Substitutions in an antibody Fv modelled against an Acetobacteraceae cupin

The starting design was an antibody Fv whose heavy chain (HC) and light chain (LC) sat across the N-terminal strand of a cupin from Acetobacteraceae. Binding was never measured; all structures and outcomes are computational predictions.

Target: MKIAYLYGNLAKHEPFTIRVMMPAHSVIAPHTHNLDEMLTIISGSLDHYTGPKMNPSEGLHMEAGGFVHLPVNMAHALKAGDSGAVLQVSGVGPFVMVYVDPKDDPQHK

Starting design: VH: QVQLVQSGAEVKKPGSSVKVSCKASGYTFSLSVIHWVRQAPGQGLEWMGEILLLLGTTDYNQRFKGRVTITADESTSTAYMELSSLRSEDTAVYYCARQSLEEKLYLDIWGQGTLVTVSS VL: DIVMTQTPLSLSVTPGQPASISCRSSQSLQDYYFFAGFHWYLQKPGQSPQLLIYEVSNRASGVPDRFSGSGSGTDFTLKISRVEAEDVGVYYCMQDDWDSVTFGQGTKLEIK

Predicted complex (target, then binder):
Amino acid sequence: MKIAYLYGNLAKHEPFTIRVMMPAHSVIAPHTHNLDEMLTIISGSLDHYTGPKMNPSEGLHMEAGGFVHLPVNMAHALKAGDSGAVLQVSGVGPFVMVYVDPKDDPQHK
Amino acid sequence: QVQLVQSGAEVKKPGSSVKVSCKASGYTFSLSVIHWVRQAPGQGLEWMGEILLLLGTTDYNQRFKGRVTITADESTSTAYMELSSLRSEDTAVYYCARQSLEEKLYLDIWGQGTLVTVSS
Amino acid sequence: DIVMTQTPLSLSVTPGQPASISCRSSQSLQDYYFFAGFHWYLQKPGQSPQLLIYEVSNRASGVPDRFSGSGSGTDFTLKISRVEAEDVGVYYCMQDDWDSVTFGQGTKLEIK
């Protein structure tokens, strides 16, 4: 996965905007943030999951122009479609991720 | 100020593994991507893979698929690259380099390099 | 994988003269939705690579204004308006696509 940085400093209490490129079929595991997240699909498609689990039958399919607001501490996950996806994320920092399953956290090791 | 300091040179036998460390200082480690790049003697730069710390994801050059493992420990601000099943052609200088998500810079800071020599 | 092809692979330049290095990608690097990056690095003898130009045309901190980058699509160029002795080394172009990073073969710059 790749990140493009559009605005702000992710470590500070200020507005930020980033883009995330998800390769085809890649997954961002269930996680929460300490901020309100504004998420927009820029291109491609993904399945969006709310809650602590990614039940395959419960994903909401989203395409370019799709939008979701994720309140503070709402768990969600994403699975990119066959063509991958580019998504835009905005909020007020600092940007922090807490994985629902600690084993999904790369920093847990 | 901003630094990447790598572990020292290693001499390894064919078939063994090597794990190179890369300690970051002077910036917010979790708001970065750590890349690993190697350079065989007299040759160019070859990208091995990366760890995107913000999302906890890794990406590997398919030429190394199955032999390279990249990890990180945020509590020590240290990234690691492990290369397994070493062969003589893996003799190279191994660099870590950062992509800053704070400053929009790509491979702007490089470690000093770690020479890994694979010989019998 | 995207292949980055540099020309020339070696350059011998009289001090004070201009130099130009070309880099061609096997695929277009332009993407309206996620900008694929294109960058130039200099590796001086015995040193780690250092960032020279990022995102096609932006000079890194401390890089003299005699260095300039340009290009789009598949064709990119690094220019040195007046080569100096400190410019000796190997120049690499690099792209960072959505699932890969690749370097050009390198262009060795020497002083005549």

Numbering is sequential along each chain, and residues without an HC or LC label belong to the target. HC L52, L54, L55 and L101 gathered around target I3, while HC E50 formed a salt bridge with K2. LC F34 lay across K2 to A4, R19 and M21, and LC Y33 rested on I42 and S43. Each step was compared with the reference, the best design up to that point.

Step 1. E to T at HC position 103 strengthened predicted binding. The glutamate had no steady contact, whereas threonine grazed target Y5, and HC T57 and HC Q99 gained hydrogen bonds to the backbone of M1 and I3, respectively. The shorter, neutral side chain may have helped the loop settle. This design became the reference.

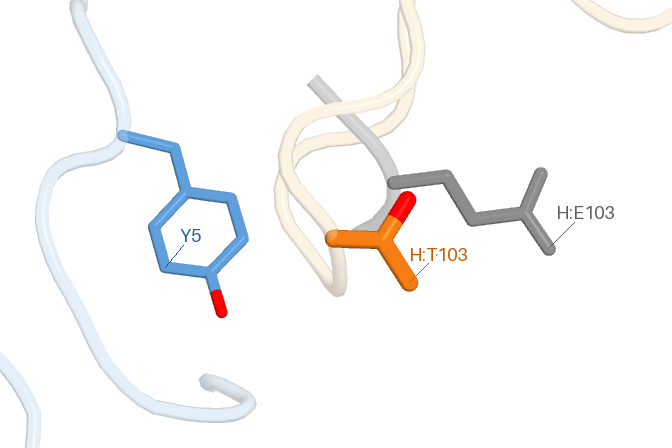
E to T at HC position 103 beside target Y5, with the old side chain gray, the new one orange and target residues blue. These views use one predicted model apiece and draw its polar contacts as dashes; the discussion ignores those that don't recur across predictions.

Step 2. On this prediction, T to Y at HC position 57 made binding essentially no different. Both residues lay against target M1 and hydrogen-bonded to its backbone, so the ring apparently added little. Threonine was retained.

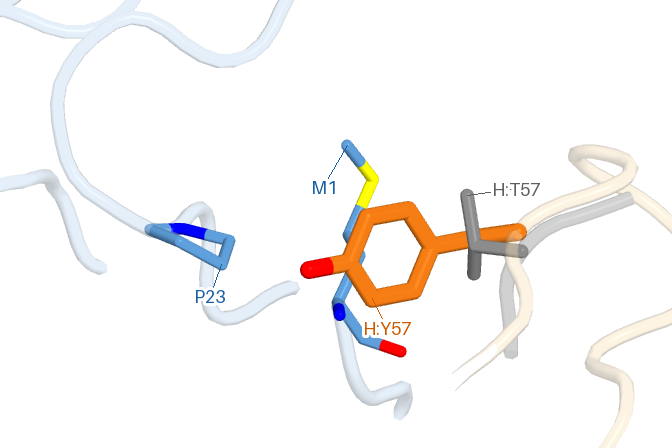
T to Y at HC position 57, with target M1 and P23.

Step 3. E to N at HC position 102 left the modelled hold on the target tighter. Glutamate had rested on N9 and A11; asparagine kept the N9 contact and hydrogen-bonded to the L10 backbone. An amide can donate as well as accept hydrogen bonds, which probably suited this target loop. The substitution was carried forward.

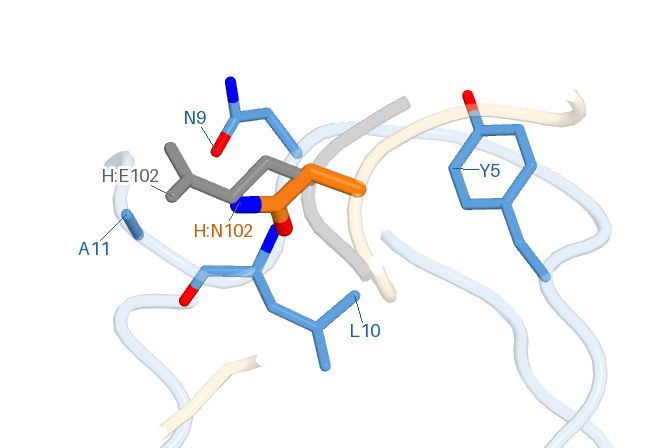
E to N at HC position 102, with target Y5, N9, L10 and A11.

Step 4. The prediction placed Y to Q at LC position 33 about level with the reference. Tyrosine only skimmed target L6 and R19 in the reference model, while glutamine met V86 and made a backbone hydrogen bond to R19. Such a bond needs no particular side chain, which may explain the tolerance. Tyrosine stayed.

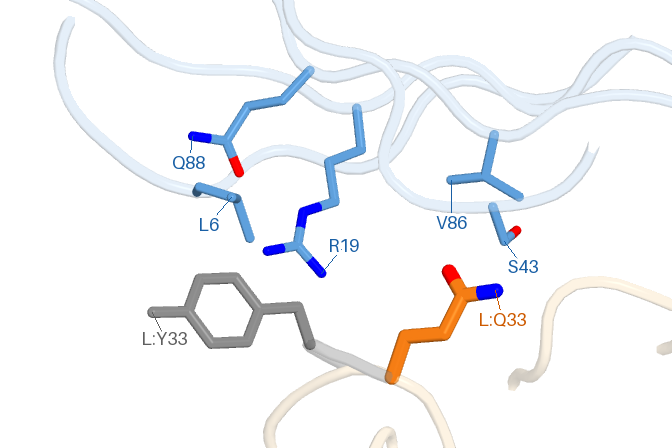
Y to Q at LC position 33, with target L6, R19, S43, V86 and Q88.

Step 5. After G to D at HC position 56, computed binding was reduced. Glycine had brushed target P106; aspartate pressed against it and formed a salt bridge with K109. These added contacts did not explain the result, although burying a charge or losing glycine's backbone freedom could have been costly. Glycine was kept.

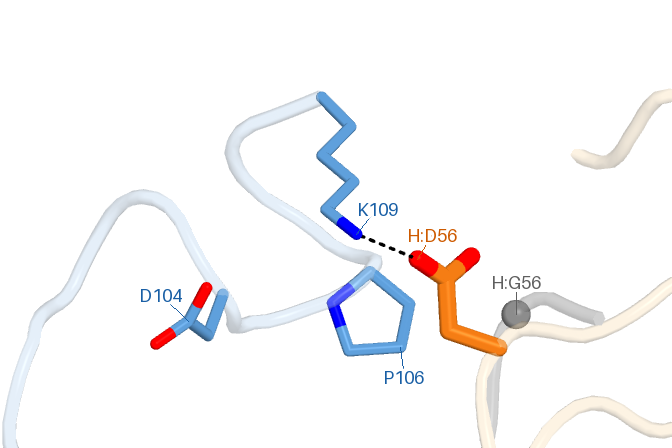
G to D at HC position 56, with target D104, P106 and K109.

Step 6. Y to E at LC position 32 and F to G at LC position 34 together raised predicted affinity over the reference. LC position 32 went from a glancing contact with target R19 to a backbone hydrogen bond. LC F34 by then only grazed L6, and its replacement lightly touched A4. An acid near arginine or removal of an underused ring may have helped, but neither was tested alone. Both were carried forward.

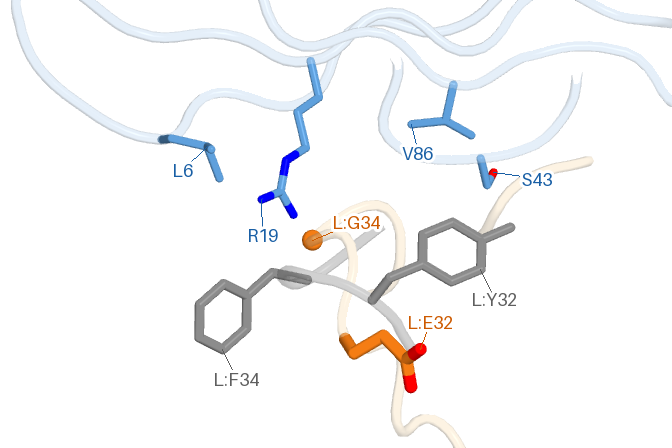
Y to E at LC position 32 and F to G at LC position 34, with target L6, R19, S43 and V86.

Step 7. L to I at HC position 52, T to S at HC position 103 and D to V at LC position 99 jointly weakened predicted binding. Isoleucine kept leucine's contacts with target M1, K2 and I3, and the other two positions remained marginal. Elsewhere, despite some gains, HC L54 lost M97 and HC T57 lost M1, suggesting a shift in their loop. None of the substitutions was retained.

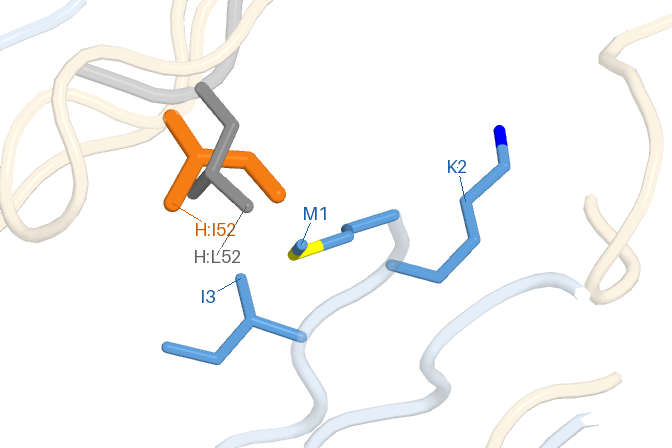
L to I at HC position 52, with target M1, K2 and I3.

Step 8. As modelled, three HC substitutions, T to M at position 28, L to F at position 52 and N to T at position 102, made binding far weaker. Methionine settled onto target A11, but phenylalanine lost K2 and threonine lacked the hydrogen bond to L10. The HC E50 salt bridge and the contact of HC L101 with I3 also disappeared. Crowding by the ring and loss of the amide were both plausible causes. The reference stood.

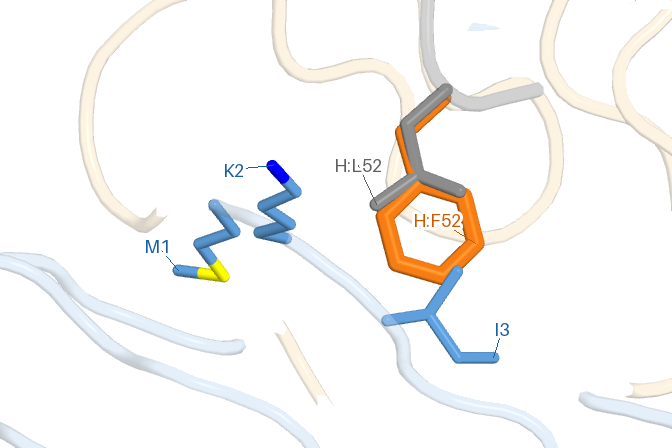
L to F at HC position 52, with target M1, K2 and I3.

Step 9. In the HC, S to Y at position 100, T to S at position 103 and L to Q at position 105 left the predicted hold tighter. Tyrosine newly brushed target A11, serine grazed Y5 as threonine had, and HC position 105 still had no steady contact. These small changes explained little, although farther away HC L55 and HC G56 gained backbone hydrogen bonds to Y99 and Q107, respectively. The benefit may have been indirect, and all three were carried forward.

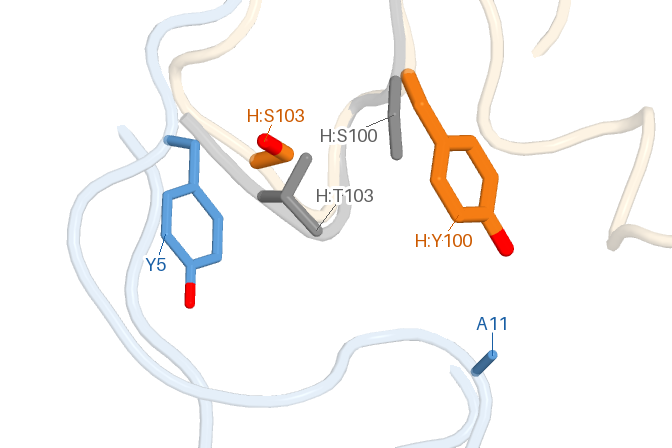
S to Y at HC position 100 and T to S at HC position 103, with target Y5 and A11.

Step 10. Y to E at LC position 33 was computed to be roughly level with the reference. Glutamate preserved the backbone hydrogen bond to target R19 and the V86 contact, exchanging packing against I42 and S43 for a hydrogen bond to S43. As in step 4, the ring seemed dispensable. The reference was unchanged.

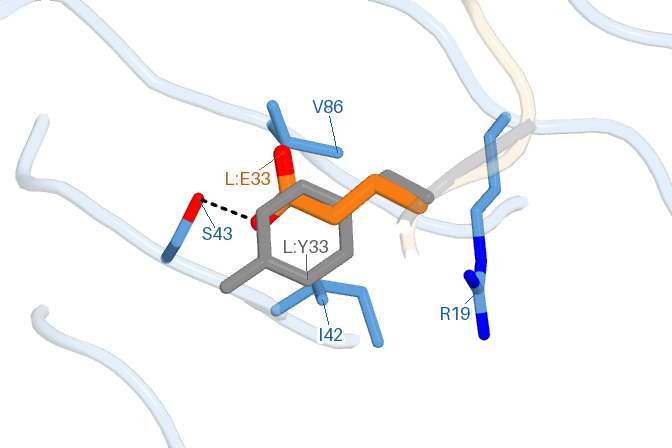
Y to E at LC position 33, with target R19, I42, S43 and V86.

Step 11. After Q to V at LC position 30, expected binding was about the same. Neither residue made steady contact with the target, consistent with a position outside the interface. Glutamine stayed.

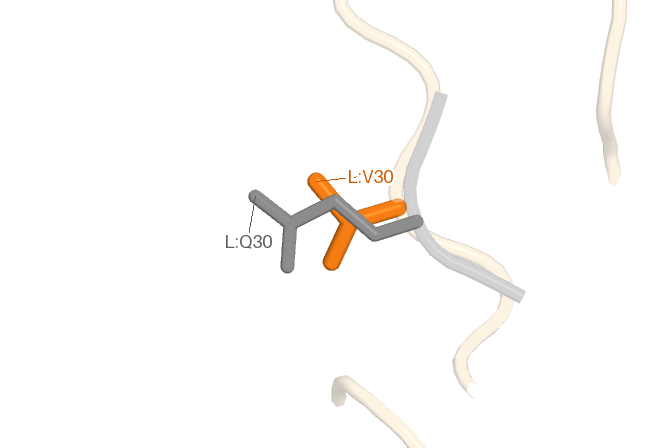
Q to V at LC position 30, with no target residue close enough to draw.

Step 12. L to M at HC position 101 kept predicted affinity near that of the reference. Methionine maintained the contact with target I3 and added packing and a backbone hydrogen bond with L10. However, HC N102 lost its hydrogen bonds to N9 and L10, so gains and losses may have cancelled. Leucine was retained.

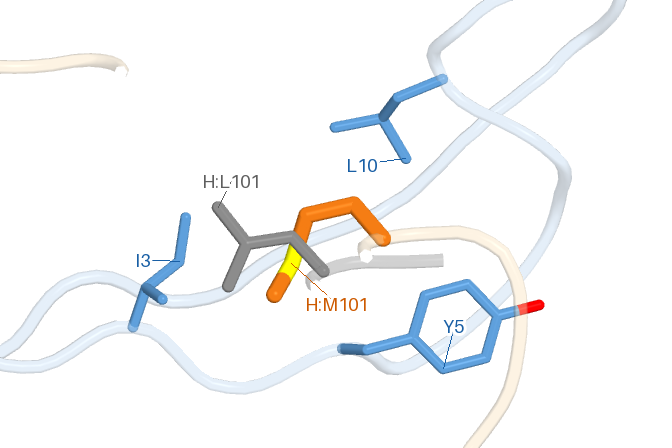
L to M at HC position 101, with target I3, Y5 and L10.

Step 13. L to I at HC position 52, this time alone, greatly weakened predicted binding. Both isomers lay against target M1 and I3, but HC I51, HC G56 and HC A72 lost their interactions with Q107, which HC E74 now touched instead. Branching nearer the backbone may have displaced the loop, as step 7 also suggested. The substitution was not kept.

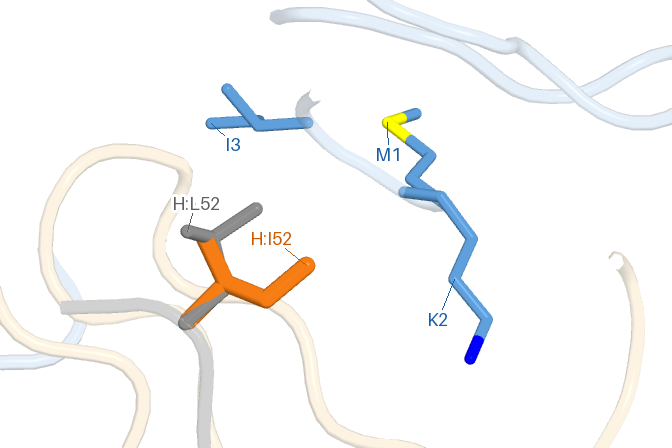
L to I at HC position 52, with target M1, K2 and I3.

Step 14. The prediction placed S to A at HC position 103, combined with F to Y at LC position 35, below the reference. Alanine grazed target Y5 as serine had. LC F35 had nestled among K2, I3, A4, R19, V20, M21 and V86, whereas tyrosine made no steady contact. A hydroxyl was probably hard to bury in this largely nonpolar site, though the substitutions were not separated. Neither was retained.

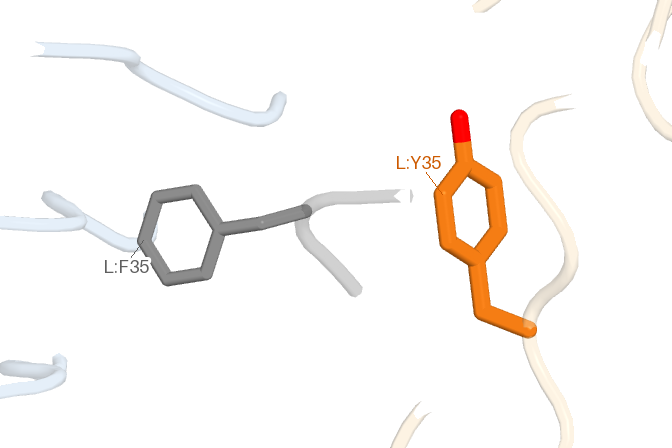
F to Y at LC position 35, with the old binder laid onto the new pose and no target residue close enough to draw.

The best design overall came from step 9. It had a confidently modelled interface and far better predicted binding than the start, from which it differed by HC Y100, N102, S103 and Q105 and by LC E32 and G34.

Final design: VH: QVQLVQSGAEVKKPGSSVKVSCKASGYTFSLSVIHWVRQAPGQGLEWMGEILLLLGTTDYNQRFKGRVTITADESTSTAYMELSSLRSEDTAVYYCARQYLNSKQYLDIWGQGTLVTVSS VL: DIVMTQTPLSLSVTPGQPASISCRSSQSLQDEYGFAGFHWYLQKPGQSPQLLIYEVSNRASGVPDRFSGSGSGTDFTLKISRVEAEDVGVYYCMQDDWDSVTFGQGTKLEIK

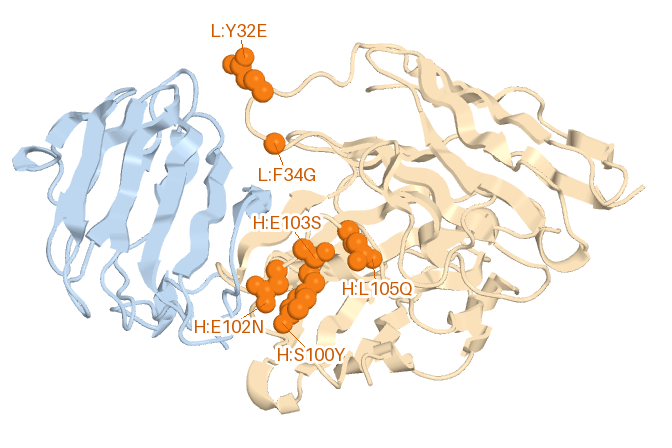
The final complex, with the target pale blue, the binder pale orange and side chains that differ from the start as orange spheres.

Overall, the predictions favored hydrophobic cover for the target's N-terminal strand and its neighbors: leucine at HC 52 against M1 and I3, leucine or methionine at HC 101 against I3, and phenylalanine at LC 35, which shared M21 and V86 with LC W98. HC L54 and HC L55 extended this cover to M97. Around that core, they favored asparagine at HC 102 for hydrogen bonds to N9 and L10, a small neutral residue at HC 103, and glycine at HC 56. LC E32 and G34 were favored as a pair, while HC 57, LC 30 and LC 33 tolerated the alternatives tried. They disfavored isoleucine at HC 52 and aspartate at HC 56 and, on the weaker evidence of combined substitutions, phenylalanine at HC 52, threonine at HC 102 and tyrosine at LC 35.